Designing a minibinder for a Pedobacter sigma-70 factor

The target is an RNA polymerase sigma-70 factor from Pedobacter: MKLIDDDLLLSISKGDEEAFKCLFRKHRDKLFAYIFKITKSRETAEEIVMDVFMKIWESGEVLTEIRNFPAFLFHIARNKSLDFLRMAAKDRVLVELLWDQINTPAADQPDDQLLLNELKSNIDKAVAQLSPQRKSVFRLSREQHMTYDQIASHLQLSKSTVKNHMLDSLHFIRHHLNTNFELILLILFFLKK

The starting design is a 63-residue minibinder: MSRRSLRVLLFLAAEMLPLDPDFARRVFERKARRAEREGGVDVEDFIRELRRAVEEEKRRQAQ

This is the structural model for those sequences.
Amino acid sequence: MKLIDDDLLLSISKGDEEAFKCLFRKHRDKLFAYIFKITKSRETAEEIVMDVFMKIWESGEVLTEIRNFPAFLFHIARNKSLDFLRMAAKDRVLVELLWDQINTPAADQPDDQLLLNELKSNIDKAVAQLSPQRKSVFRLSREQHMTYDQIASHLQLSKSTVKNHMLDSLHFIRHHLNTNFELILLILFFLKK
Amino acid sequence: MSRRSLRVLLFLAAEMLPLDPDFARRVFERKARRAEREGGVDVEDFIRELRRAVEEEKRRQAQ
């Protein structure tokens, strides 16, 4: 199963729609059930499943950096579900405490909320150290949700140049912070506020 | 969003039809209209395709 996911992610990174359909069908039902347990809303669960998989489709070559796709997928789903609860509950403190529960491997420290805030700040500092063009591509993609085609047109770059800038930026951030690549992806692509 | 990505979104919506065909249609149309506004992509053929699939699924569920 894990090896099959790695093969599918490689194919998807190259634009293979059939591989994407296979990956979606393989994970859809378990992912939906998990999200529904948290949100208690079938409509919310369906839309979150769609949003997560559209983000996977749009991530391109970054997908090949994922080593444990089921864990990554459920981590994204959990955090999207908590964003929904935070909006509904209007209680940011409760949602941040639930975030600590979900991200347990990094939560061995007594002051996990402070460590998460420190990691986010350090990611911001690393982004600030990117070259001007890489920084622009990164922010347009991750903060303004532009597609690589839109960024390419906006900055008058090739699509391949935009993809390379994104990959280089993520590798820089990982190297600079010496941290788990999946956690960087979760914070930057799926869990940003 | 490219037309290729919009086709992928259509696939995702179509997979949800047995669960809730009206909701799947509303979600797809909302996202497709956003893509049309932001990227100038023509979405009408995809919207018509999904609407036909919704009607077919509703008939299947009623039988």

Binder helix 1 lays V8, F11 and L12 across a hydrophobic target patch formed by F20, F24, M50, F53, M54 and W57. Helix 2 points R26, R30 and K31 toward the target's acidic E43, E47 and D51. All structures and outcomes here come from computation, not measurement. Every edit is to the binder and is made on the running best, initially the starting design.

1. Q: V8 rests against target E17, F20, M54 and W57. Is V8→R a favourable change?

A: No, it is predicted to be strongly unfavourable, and no reliable pose emerges. A long, charged side chain probably fits poorly in this largely hydrophobic spot.

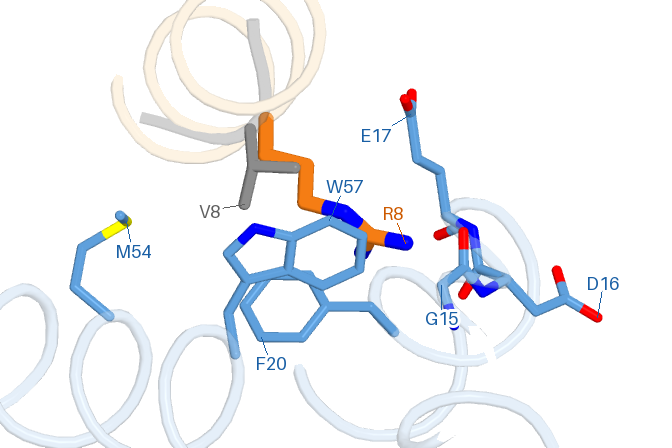
V8→R overlaid on the earlier pose near target E17, F20, M54 and W57, with the old side chain gray, the new one orange and target residues blue. Only one of the repeated predictions is pictured each time, with dashes for its possible hydrogen bonds; only those that persist from model to model count as bonds in the text.

2. Q: R7 forms a salt bridge with target E17, and F11 lies against target F20, K21, F24 and R25. Would R7→K with F11→D help or hurt?

A: Hurt, by prediction. K7 makes no lasting contact, while D11 pairs with target K21 but sits near the like-charged E17. Losing the aromatic packing, the original salt bridge or both could explain it.

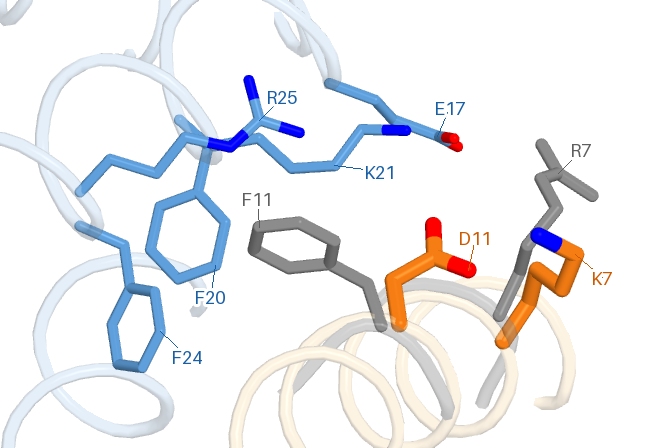
R7→K and F11→D with target E17, F20, K21, F24 and R25.

3. Q: A13 only grazes target M50, and R30 pairs with target E47. Do A13→W and R30→E increase binding, decrease it or leave it unchanged?

A: Predicted binding decreases sharply, with no dependable pose. Tryptophan may crowd the interface and glutamate may repel E47, but their effects cannot be separated.

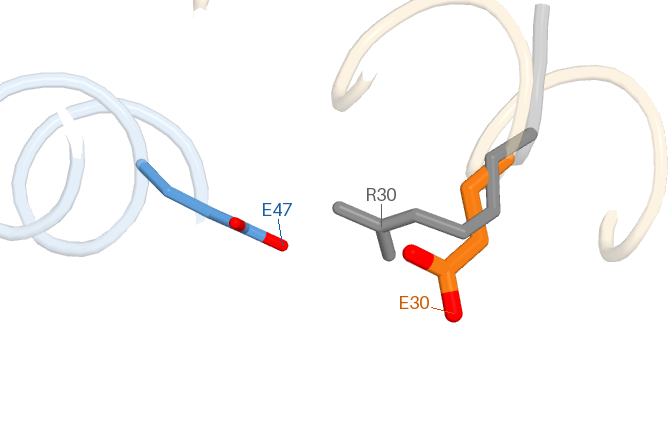
R30→E overlaid on the earlier pose beside target E47.

4. Q: F11 covers target F20, K21, F24 and R25, while V27 touches target E47 and M50. Do F11→E and V27→N improve recognition?

A: No, predicted recognition worsens, and the binder's placement is uncertain. Both edits make a hydrophobic contact polar, so either could be responsible.

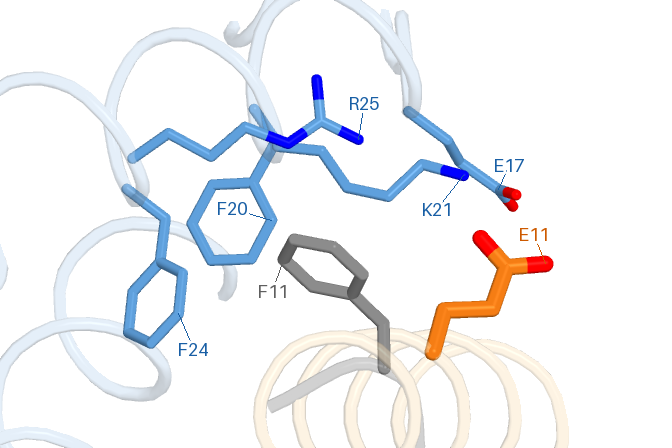
F11→E with target E17, F20, K21, F24 and R25.

5. Q: L9 leans on target M54, and R30 bridges to target E47. Good or bad for binding: L9→I with R30→N?

A: Very bad, the prediction says, and no convincing pose remains. Asparagine cannot keep the salt bridge, and isoleucine's branching may alter the packing. Both variants that replace R30 suggest its charge matters, though neither isolates it.

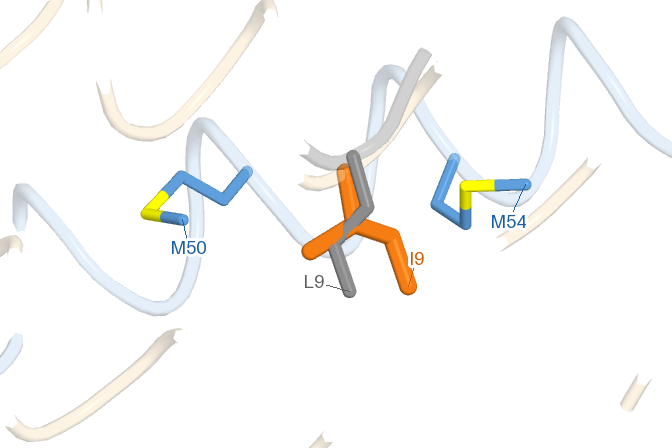
L9→I beside target M50 and M54.

6. Q: D20, in the loop between the helices, sits near the like-charged target E43. Would the D20→E variant bind less well than the running best?

A: Yes, it is expected to bind far less well, and its pose is unresolved. The longer acid might approach E43 more closely or unsettle the loop, but the contacts do not explain so large a drop.

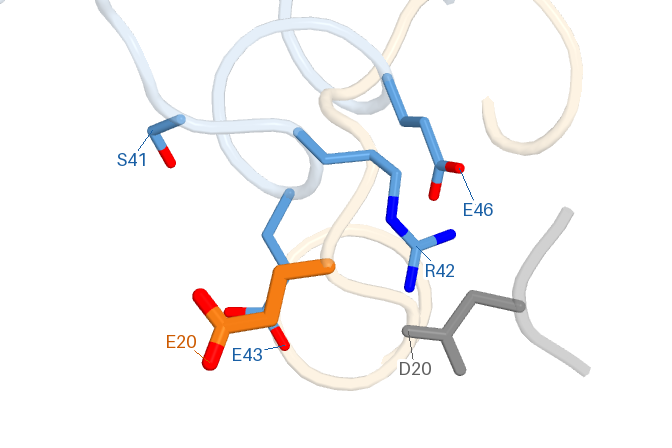
D20→E overlaid on the earlier pose near target R42, E43 and E46.

7. Q: L12 nestles among target F20, F24, M50, F53 and M54. Would L12→Y be favourable?

A: No, it is computed to be highly unfavourable, with no trustworthy pose. The pocket seems closely matched to leucine's shape, and tyrosine adds both bulk and a hydroxyl that is costly to bury.

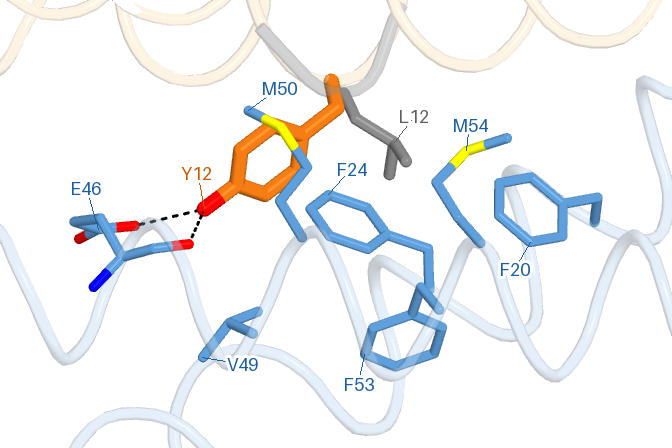
L12→Y among target F20, F24, M50, F53 and M54.

8. Q: R4 touches target G15 and W57, hydrogen-bonds to the G15 backbone and pairs with target E17. R26 pairs with target E43. Would R4→K with R26→S help or hurt?

A: Help, and greatly, according to the prediction. K4 keeps the backbone bond and lies against E17 and W57. S26 has no stable target contact, and binder L19 loses a backbone hydrogen bond with target R42. Both edits remove salt bridges, so the contacts do not explain the gain, and neither edit alone can be credited. This variant becomes the running best.

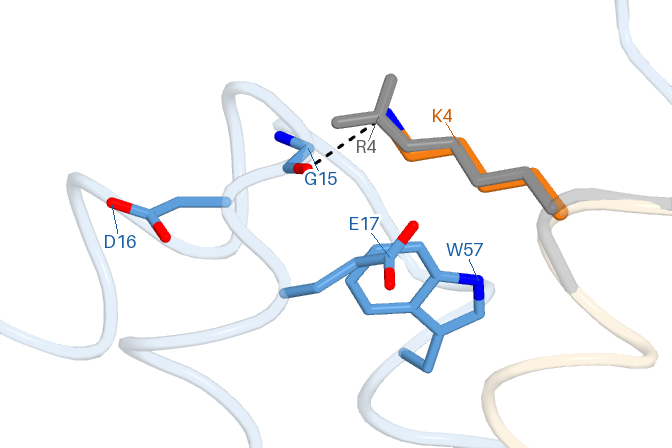
R4→K with target G15, D16, E17 and W57.

9. Q: S5 hydrogen-bonds to target W57, and L12 fills the pocket around target F20, F24 and M50. How would you classify the effect of S5→R with L12→F?

A: A large decrease in predicted binding. R5 touches target M54 and pairs with target E58, and F12 keeps leucine's neighbours, but binder K4 loses its hold on target G15, E17 and W57. The larger side chains may lift that end of helix 1.

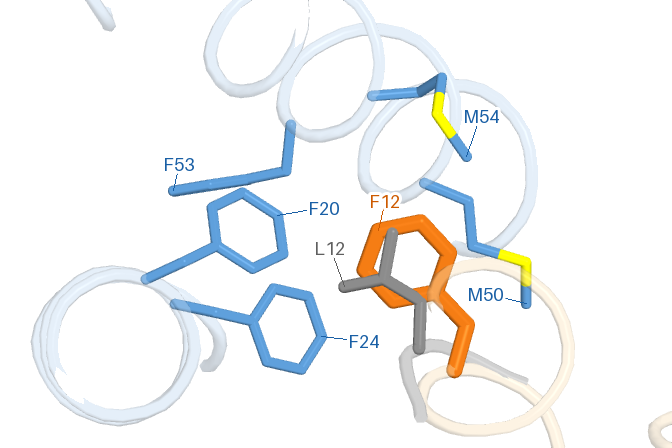
L12→F among target F20, F24, M50, F53 and M54.

10. Q: S5 bonds to target W57, and V8 meets target E17, F20, M54 and W57. Do S5→W and V8→W confer improved recognition?

A: No, modelled recognition is much worse. W5 touches target M54 and hydrogen-bonds to target E58, while W8 adds target K21 to its neighbours. However, binder K4 lets go of target G15 and E17, and binder F11 leaves target F20. The rings probably keep the helix from seating closely.

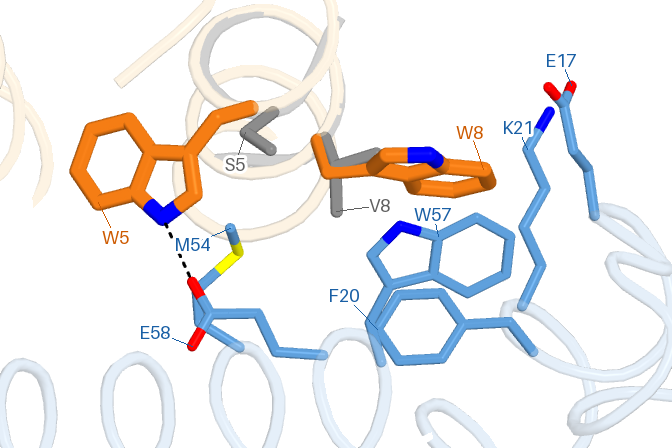
S5→W and V8→W near target F20, M54, W57 and E58, with the old binder overlaid on the new pose.

11. Q: F11 sits against target F20, K21, F24 and R25. Is F11→W good or bad for binding?

A: Bad, by a wide predicted margin, and no credible pose is found. Aromatic character is evidently not enough: the site seems to suit the size and shape of phenylalanine.

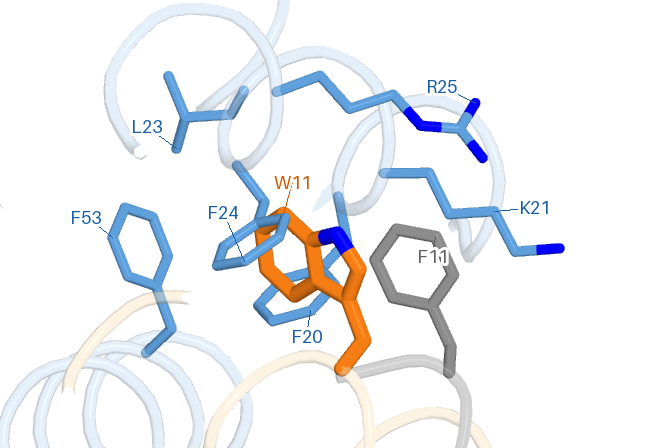
F11→W overlaid on the earlier pose near target F20, K21, F24 and R25.

12. Q: V27 contacts target E47 and M50. Would the V27→Y variant bind less well than the running best?

A: Yes, less well in the model. Y27 keeps those neighbours and hydrogen-bonds to target D51, but the pose shifts. Binder L10 and E15 reach target L186 and R174, respectively, while binder K4 and V8 lose packing on target E17, and V8 also leaves target M54. The ring probably gains its bonds at the expense of helix 1's fit.

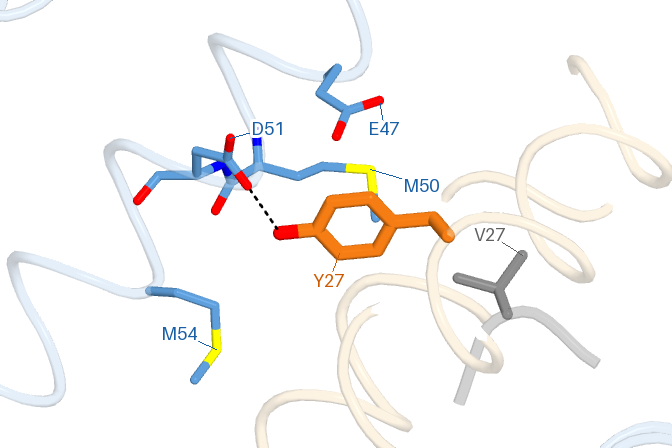
V27→Y near target E47, M50, D51 and M54, with the old binder overlaid on the new pose.

13. Q: L9 touches target M54, and F11 the patch around target F20 and F24. Is L9→S with F11→W a favourable change?

A: No, the prediction is very unfavourable and leaves the pose in doubt. F11→W already causes a large drop alone, so this says little about serine at position 9.

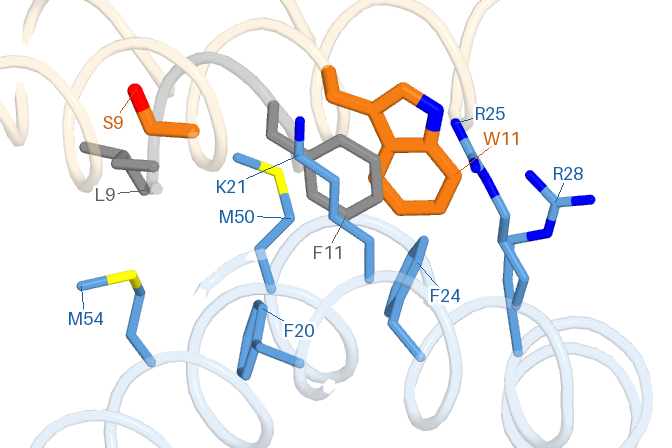
L9→S and F11→W overlaid on the earlier pose near target F20, F24, M50 and M54.

14. Q: In the running best, M16 lies against target F32, E46 and M50. Would M16→E help or hurt?

A: It is predicted to hurt badly, with no settled pose. Glutamate probably sacrifices hydrophobic packing while placing a negative charge beside E46.

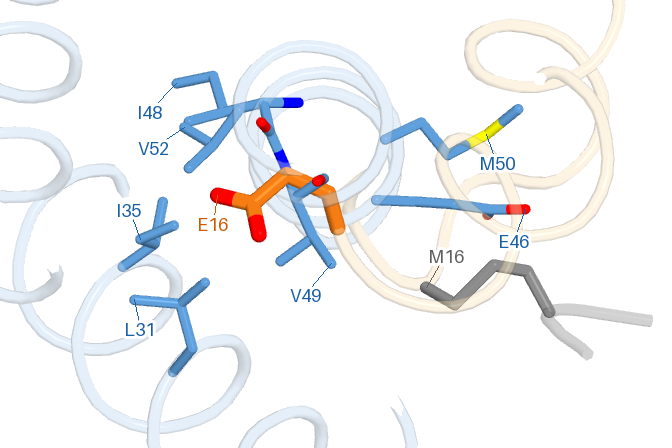
M16→E overlaid on the earlier pose near target E46, V49 and M50.

15. Q: L19, at the end of helix 1, now touches target F32. Does L19→F increase or decrease binding?

A: Predicted binding increases. F19 lies against target E46, which binder F23 no longer touches. Binder L9 gains packing on target M50, as does binder K31 on target E47 and M50. The ring may help both helices settle against the target. The edit joins the running best.

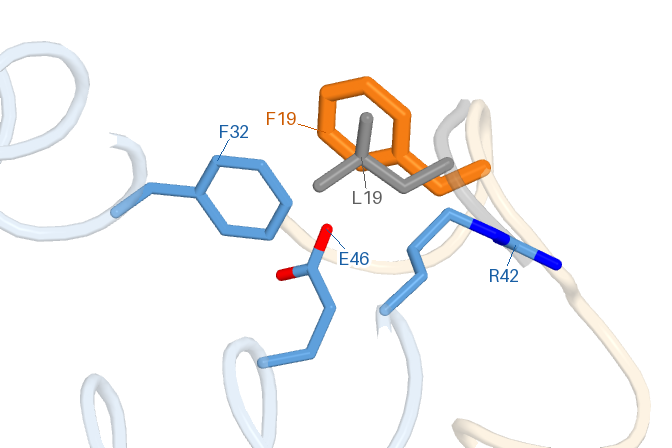
L19→F with target F32, R42 and E46.

16. Q: E15 touches target F24 and forms salt bridges with target R25 and R28, while G39 has no regular target contact. Do E15→Q and G39→S improve recognition?

A: Yes, computed recognition improves. Q15 stays on F24 without the salt bridges, S39 stays clear of the target, and binder F19 gains contact with target E43. A neutral amide may suit the edge of the hydrophobic patch, or serine may steady helix 2; the contacts do not decide it. Both edits are carried forward.

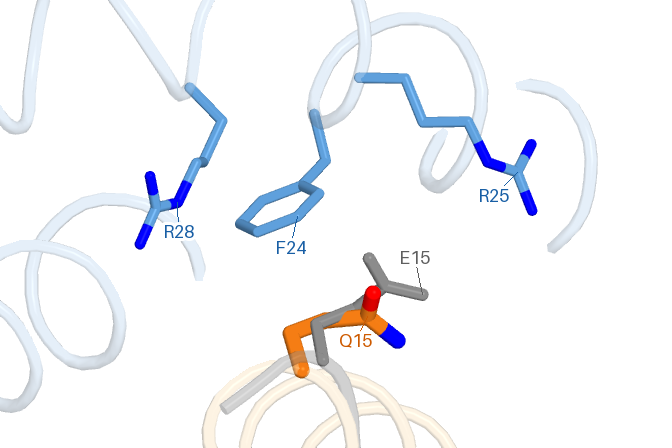
E15→Q with target F24, R25 and R28.

17. Q: L9 now rests on target M50 and M54, and L12 occupies the pocket lined by target F20, F24, M50, F53 and M54. Good or bad for binding: L9→W with L12→V?

A: Very bad in the prediction, which gives no reliable pose. Valine may underfill the pocket and tryptophan may crowd the methionines, but neither is tested alone.

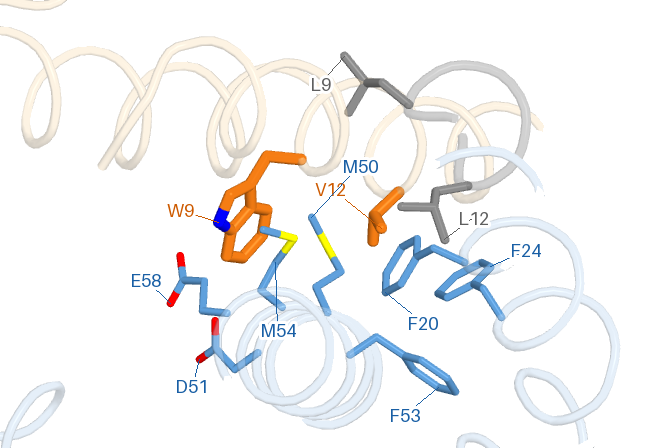
L9→W and L12→V near target F20, F24, M50, F53 and M54.

The overall best is variant 16, carrying R4→K, E15→Q, L19→F, R26→S and G39→S. It is predicted to bind far better than the starting design, with a confidently modelled interface: MSRKSLRVLLFLAAQMLPFDPDFARSVFERKARRAERESGVDVEDFIRELRRAVEEEKRRQAQ

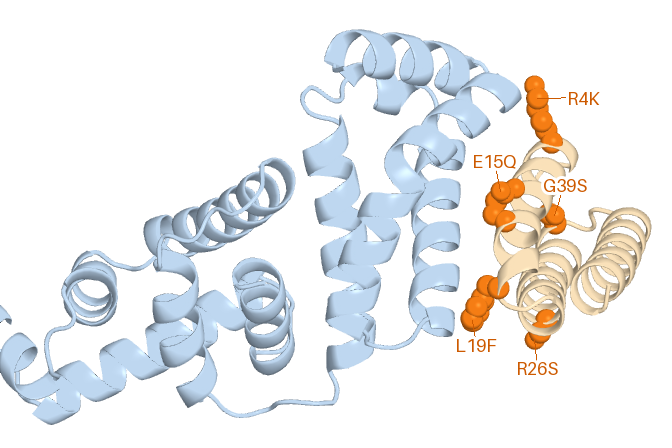
The final complex, with the target pale blue, the binder pale orange and side chains that differ from the start as orange spheres.

For this target, the predictions favour a closely fitted hydrophobic face on binder helix 1: compact V8 against target F20, M54 and W57, F11 against target F20 and F24, leucines at 9 and 12 against target M50 and M54, and M16 beside target M50. A phenylalanine at 19 extends this face toward target E43 and E46, and helix 2 adds a small hydrophobic V27.

Around that core, the favoured design keeps binder K4 bonded to the target G15 backbone, small S5 bonded to target W57, R7 paired with target E17, and positive R30 and K31 facing target E47 and D51. Salt bridges from binder positions 4, 15 and 26 appear dispensable.

The predictions argue against charges at binder positions 8 and 16, probably also at 11, against larger rings at 11, 12 and 27, and against lengthening D20 to glutamate. New hydrogen bonds or salt bridges appear not to be worth unseating helix 1.